# Designing a nanobody against a Rieske domain-containing protein

The target is a Rieske domain-containing protein from Thermoplasmatales archaeon E-plasma: MTDEDLTVAHWEGKYFAYESKCPHRKGPIFMGRLKPGACITCPSHKITFSLETGEIIHNPIPDSMKDYHDSDNLRIFTVLENKDEITVNY

The starting nanobody, numbered sequentially along its chain, is: DVQLVESGGGLVQPGGSLRLSCAASESISEYILLAWYRQGPGEQRELVAVIGYGGYTKYADSVKGRFTISRDNAKNMVYLLMSNLRPEDTAVYYCNRRTGGPWGQGTQVTVSS

Backbone model:
Amino acid sequence: MTDEDLTVAHWEGKYFAYESKCPHRKGPIFMGRLKPGACITCPSHKITFSLETGEIIHNPIPDSMKDYHDSDNLRIFTVLENKDEITVNY
Amino acid sequence: DVQLVESGGGLVQPGGSLRLSCAASESISEYILLAWYRQGPGEQRELVAVIGYGGYTKYADSVKGRFTISRDNAKNMVYLLMSNLRPEDTAVYYCNRRTGGPWGQGTQVTVSS
Repeated sequence: MTDEDLTVAHWEGKYFAYESKCPHRKGPIFMGRLKPGACITCPSHKITFSLETGEIIHNPIPDSMKDYHDSDNLRIFTVLENKDEITVNY
Repeated sequence: DVQLVESGGGLVQPGGSLRLSCAASESISEYILLAWYRQGPGEQRELVAVIGYGGYTKYADSVKGRFTISRDNAKNMVYLLMSNLRPEDTAVYYCNRRTGGPWGQGTQVTVSS
């Protein structure tokens, strides 16, 4: 990856690293609402992703909107914790 | 502009398998979704499968469990592995962006005894 636009969050006792732009239409997922069960909801179109796998948990856009409904999974990066440091591999 | 060229079609018996290939002329943006479509005799072109760089996949109900879309980013390739083929899968298959764009010549798949 050549884009340095990634986000690190600390939620429910764990660190998660993910791309800062929503894979749907580049919404500001870095401002997204963190939710129980290690999920994040993008503020633009309210698609919810797993922070553990990047998979779409819920997509409220109707199937009738065809290609506009479709979104890639969220890109997730590995976070390594070493006592007082974290490392993101990508 | 990325050009997408389909290949791998042919004549196959019912129950058989084929793998279609979609070659891109250059690296494909990780922000676009790619898809396979097909158009049978006298029919409208229909979506078959979608794939994203991040692992998203989606399949038409008629092919779920039989077809697998995959990609090889190093080779700029997208594949459609078709298994347990049926006569109704007979069509010209096309690769394109999910949002559309110029259509290639396609590759003919014919399922017949």

All structures and binding effects described here are computed predictions, and none has been measured.

## Candidate 1: Gly54 to Val, Tyr56 to Trp

With these two CDR2 mutations, the modelled interaction gets much stronger. Gly54 offers only backbone hydrogen bonds to the target's Asp72 and Asn73. Valine keeps the bond to Asp72 and adds a side chain that rests against Asp72, Asn73 and Arg75.

Trp56 gives up tyrosine's hydrogen bond to the target's Asp70 but still covers Ile56 and the Asp70–Ser71–Asp72 loop, while the binder's Gly55 gains a backbone bond to Asp72. A closer fit probably explains the gain, though neither mutation can be credited alone. This design becomes the baseline.

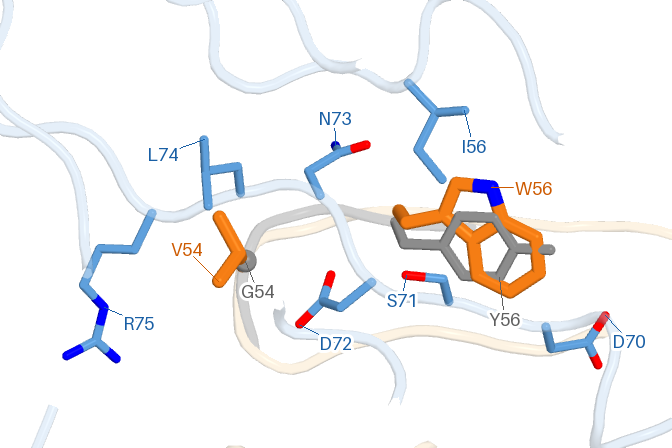
Gly54 to Val and Tyr56 to Trp, with old side chains in gray, new ones in orange, and target residues including Asp70, Asp72 and Arg75 in blue. In every panel, a dashed line is a polar contact in that particular model; some don't hold up in repeat predictions, and the text doesn't count them.

## Candidate 2: Tyr53 to Met, Arg98 to Lys

The calculation strongly disfavors this pair and finds no reliable binding pose. In the baseline, Tyr53 bonds through its backbone to the target's Asp72, and Arg98 in CDR3 lies against Asp67 and forms a salt bridge with Asp70. Lysine keeps the charge but may not replace arginine's broad, flat guanidinium group. Met53 could also be responsible.

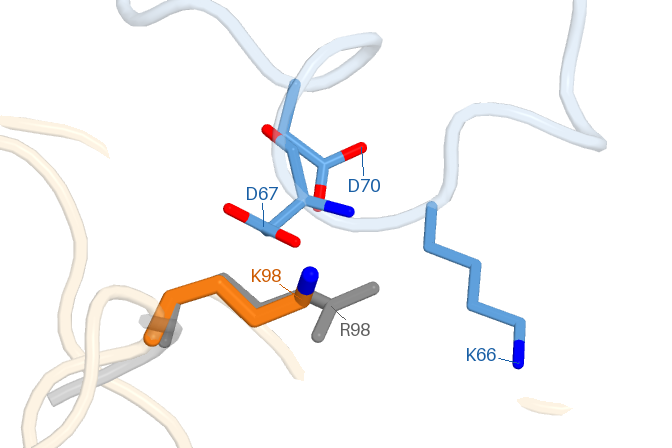
Arg98 to Lys, laid onto the baseline pose near the target's Lys66, Asp67 and Asp70.

## Candidate 3: Arg98 to Asn, Thr99 to Asn

The modelled interaction gets far weaker, with no convincing pose. Thr99 only grazes the target's Asp67, so the likelier cause is position 98, where short, neutral asparagine cannot make a salt bridge with Asp70.

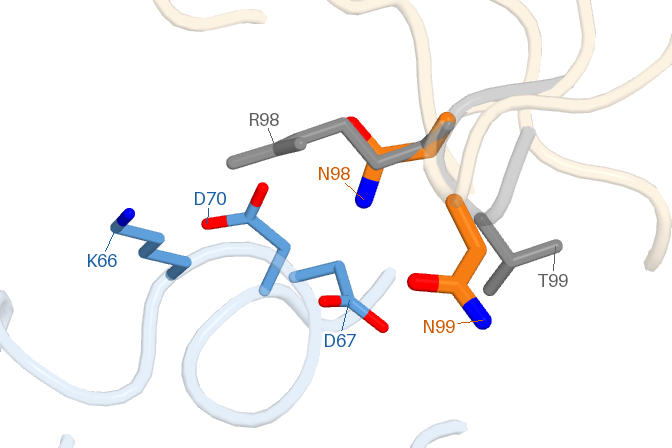
Arg98 to Asn and Thr99 to Asn, overlaid on the baseline pose beside the target's Asp67 and Asp70.

## Candidate 4: Ile32 to Arg, Tyr53 to Glu

This pair is favored by the calculation. Ile32 in CDR1 has no lasting contact with the target, whereas arginine forms salt bridges with Glu19 and Asp72, packs against Pro23 and hydrogen-bonds to the Asn73 backbone. It also comes close to the target's like-charged Arg75, which Glu53 now engages in a salt bridge while keeping the backbone bond to Asp72. The new charges thus appear to complement a patch that is both acidic and basic.

Elsewhere, the binder's Val54 gains a backbone bond to Asn73, but its Glu30 lets go of Arg75, Tyr31 leaves Lys26, and Gly55 loses its bond to Asp72. Both mutations carry forward into the new baseline.

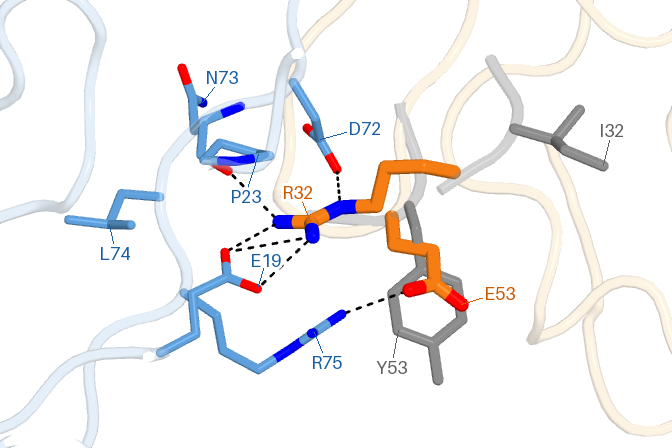
Ile32 to Arg and Tyr53 to Glu among the target's Glu19, Pro23, Asp72, Asn73 and Arg75.

## Candidate 5: Leu33 to Asp, Gly52 to Asp

These mutations are heavily disfavored, and the model cannot place the nanobody with confidence. Leu33 lies against the target's Asp70–Asp72 loop, and Gly52 sits at the edge of Asp72. Adding carboxylates here probably repels those aspartates, besides removing leucine's packing.

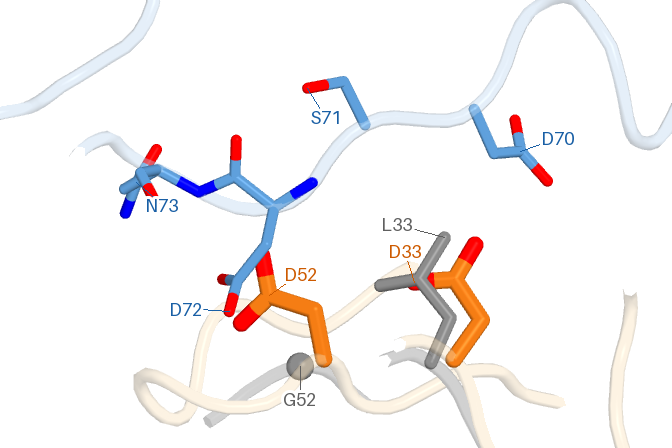
Leu33 to Asp and Gly52 to Asp, laid onto the baseline pose by the target's Asp70, Ser71 and Asp72.

## Candidate 6: Leu33 to Ile, Val54 to Pro

Here the modelled interaction weakens sharply and no dependable pose emerges. Proline lacks a backbone NH and restricts loop shape, which could disrupt the bonds Val54 makes to the target's Asp72 and Asn73. Isoleucine branches closer to the backbone than leucine and may fit less well against the Asp70–Asp72 loop.

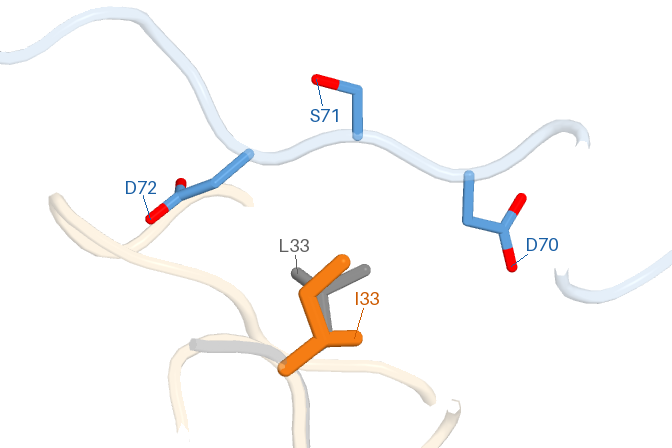
Leu33 to Ile, overlaid on the baseline pose against the target's Asp70, Ser71 and Asp72.

## Candidate 7: Gly52 to Ser, Lys58 to Pro

The calculation comes down firmly against this candidate, leaving its pose unresolved. Lys58 in CDR2 forms a salt bridge with the target's Asp70, which proline cannot do. Serine also adds a side chain near Asp72, where there may be little room.

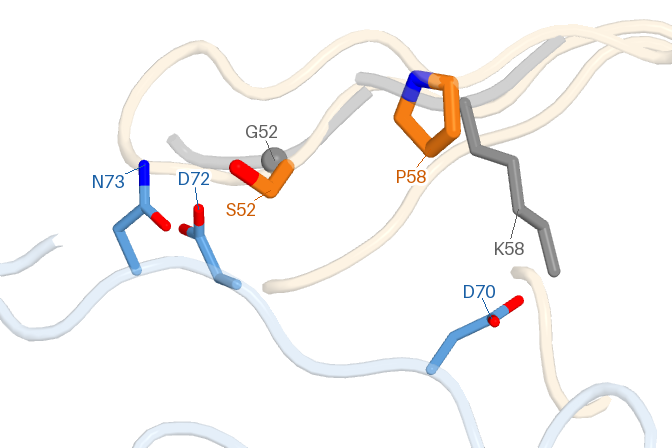
Gly52 to Ser and Lys58 to Pro, set on the baseline pose near the target's Asp70, Asp72 and Asn73.

## Candidate 8: Gly52 to Tyr, Lys58 to Gln

Again the modelled interaction is much weaker, without a trustworthy pose. Glutamine is gentler on the backbone than proline but likewise removes the charge facing the target's Asp70. A bulky ring at position 52 may meanwhile crowd Asp72.

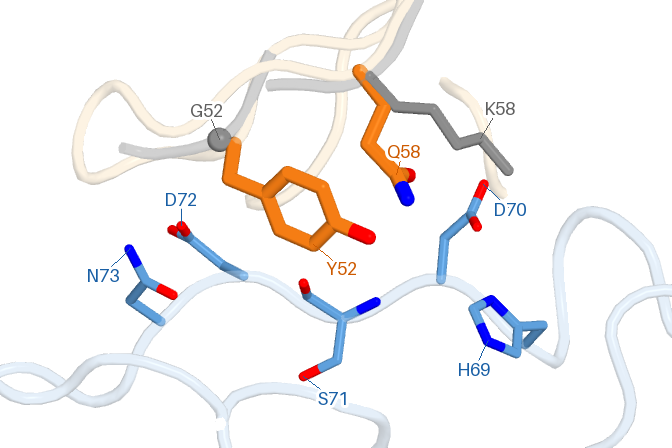
Gly52 to Tyr and Lys58 to Gln, laid onto the baseline pose along the target's His69 to Asn73.

## Candidate 9: Arg32 to Thr, Glu53 to Tyr

This combination is strongly disfavored and yields no reliable pose. It removes the charges behind Arg32's salt bridges to the target's Glu19 and Asp72 and Glu53's to Arg75. Yet candidate 1 docks with Ile32 and Tyr53, so the lost bridges alone do not explain so large a drop.

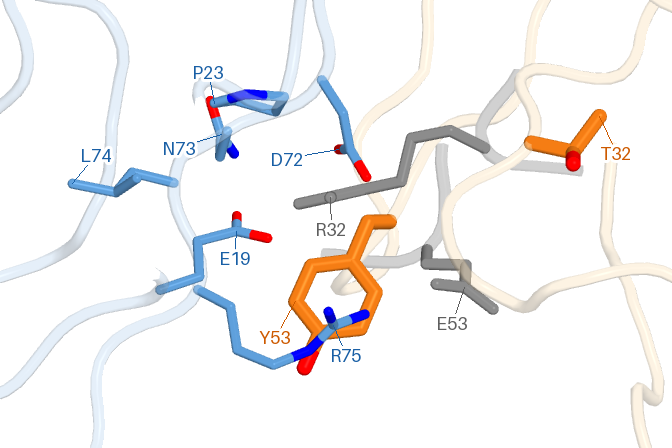
Arg32 to Thr and Glu53 to Tyr, overlaid on the baseline pose near the target's Glu19, Asp72 and Arg75.

## Candidate 10: Arg32 to His, Val50 to Ile

The modelled interaction gets weaker. Shorter and mostly neutral, His32 trades arginine's contacts with the target's Glu19, Pro23, Asp72 and Asn73 for a hydrogen bond to Lys26. Position 50 only brushes Asp70 before and after, and the binder's Trp56 picks up a backbone bond to Asp72. Losing Arg32 is the likeliest cause, and the baseline stays.

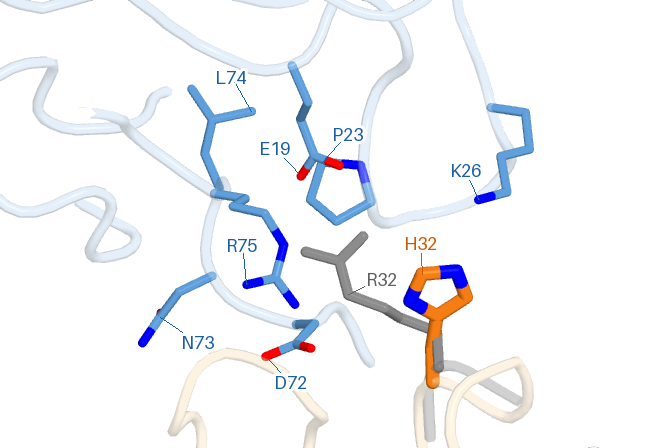
Arg32 to His, with the target's Glu19, Pro23, Lys26, Asp72 and Asn73.

## Candidate 11: Arg32 to Lys, Gly55 to Asp

The calculation disfavors these mutations by a wide margin and settles on no clear pose. Lysine is still positive but may be unable to span the target's Glu19, Asp72 and Asn73 as arginine does. Gly55 skims Asp72 and Asn73, so aspartate there could add repulsion or strain the CDR2 turn.

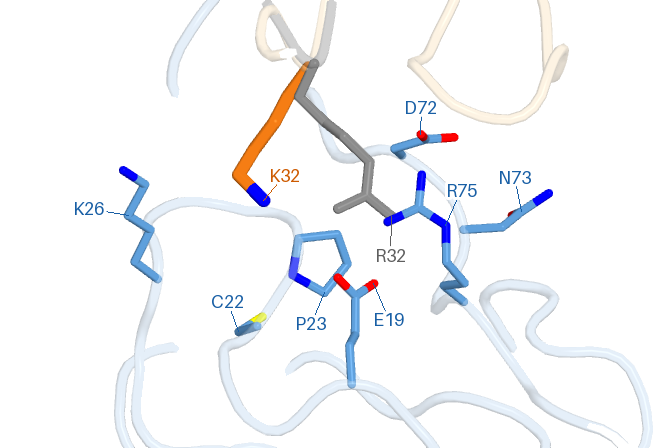
Arg32 to Lys, laid onto the baseline pose among the target's Glu19, Pro23, Asp72 and Asn73.

## Candidate 12: Leu33 to Asp, Trp56 to Ala

A far weaker modelled interaction follows, with no credible pose. Leu33 and Trp56 both press on the target's Asp70–Asp72 loop. Alanine strips away the large ring, and aspartate puts negative charge against an acidic surface, so both changes plausibly hurt.

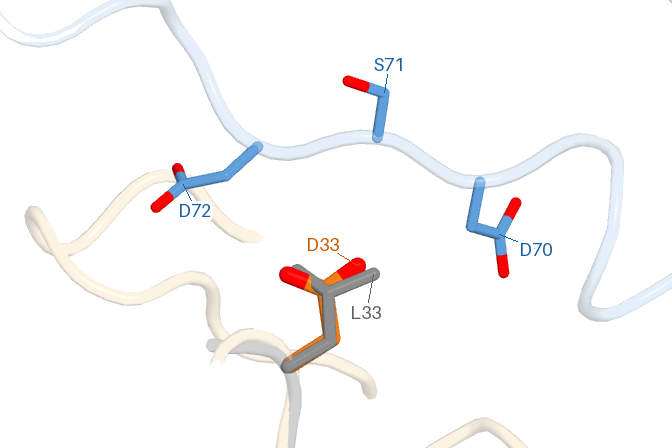
Leu33 to Asp, set on the baseline pose beside the target's Asp70, Ser71 and Asp72.

## Candidate 13: Arg32 to Tyr, Gly52 to Tyr

The two tyrosines are strongly disfavored, and the pose is uncertain. Tyr32 cannot form arginine's salt bridges to the target's Glu19 and Asp72. Tyr52, as in candidate 8, may be too large for the space by Asp72.

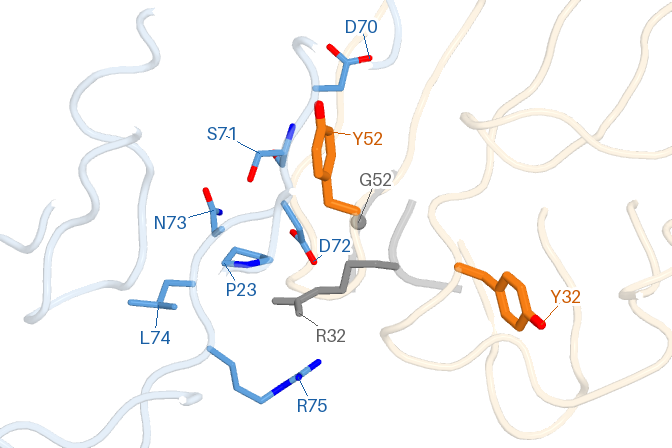
Arg32 to Tyr and Gly52 to Tyr, overlaid on the baseline pose near the target's Pro23, Asp72 and Asn73.

## Candidate 14: Val54 to Gln, Arg98 to Asn

The modelled interaction falls off steeply, with no well-defined pose. Glutamine replaces valine's compact contact with the target's Asp72, Asn73 and Arg75 with a flexible polar chain. Asn98 again forfeits the salt bridge to Asp70, so this result says little about Gln54 itself.

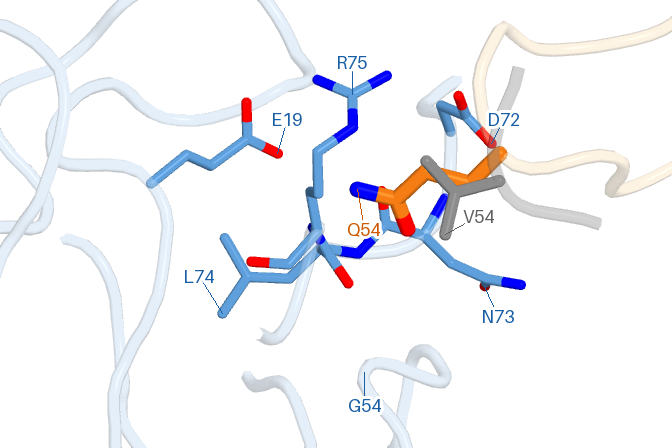
Val54 to Gln, laid onto the baseline pose by the target's Asp72, Asn73 and Arg75.

## Candidate 15: Leu33 to Met, Gly52 to Met

This pair is also heavily disfavored and produces no convincing pose. Met33 stays hydrophobic but may not match leucine's shape against the target's Asp70–Asp72 loop. Met52 introduces a long side chain beside Asp72, and crowding there could be enough.

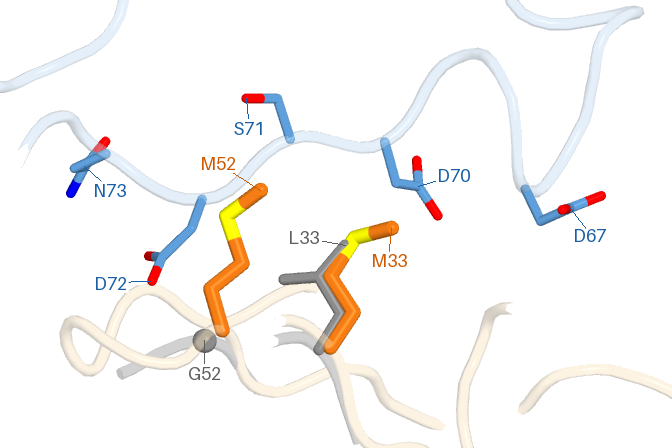
Leu33 to Met and Gly52 to Met, set on the baseline pose near the target's Asp70, Ser71 and Asp72.

## Candidate 16: Gly52 to Ala, Gly55 to Thr

Small as these mutations are, the modelled interaction gets much weaker and no reliable pose is found. Both glycines touch the target only lightly, around Asp72, so lost contacts offer little explanation. They may instead let CDR2 bend and approach closely enough for its backbone hydrogen bonds.

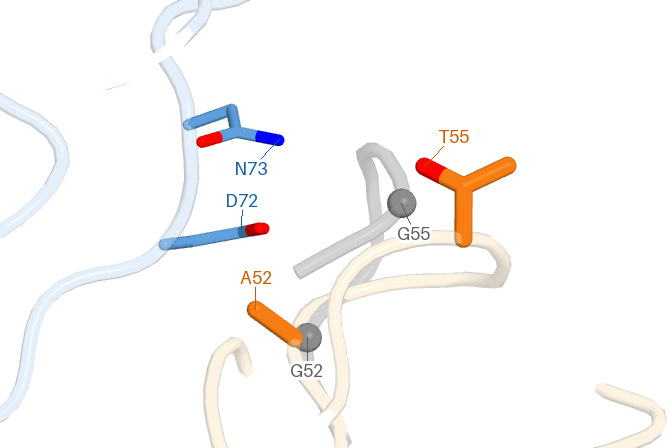
Gly52 to Ala and Gly55 to Thr, overlaid on the baseline pose beside the target's Asp72 and Asn73.

## What this target wants from a binder

The best design is candidate 4, which combines Ile32 to Arg, Tyr53 to Glu, Gly54 to Val and Tyr56 to Trp. The calculation favors it far above the starting nanobody, though its predicted interface is only moderately confident.

Its sequence is: DVQLVESGGGLVQPGGSLRLSCAASESISEYRLLAWYRQGPGEQRELVAVIGEVGWTKYADSVKGRFTISRDNAKNMVYLLMSNLRPEDTAVYYCNRRTGGPWGQGTQVTVSS

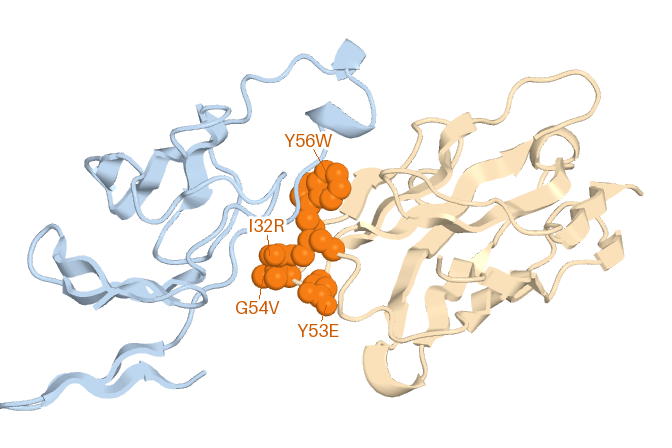
The final complex, with the target in pale blue, the binder in pale orange, and side chains that differ from the start as orange spheres.

The predictions favor a binder that surrounds the target's Asp70–Asn73 loop. Positive side chains meet the acidic residues: Arg32 reaches Glu19 and Asp72, while Lys58 and Arg98 share Asp70. The binder's Glu53 supplies the opposite charge for the target's Arg75. Leu33, compact Val54 and aromatic Trp56 provide packing, and the backbone at positions 53 and 54 hydrogen-bonds to the loop.

The predictions argue against removing those positive charges, adding acids at binder positions 33, 52 or 55, putting proline at 54 or 58, shrinking Trp56, or replacing Gly52 and Gly55. Even conservative swaps, such as lysine for arginine or isoleucine for leucine, appear in disfavored candidates. Because every mutation comes with a partner, these preferences for individual positions remain inferences.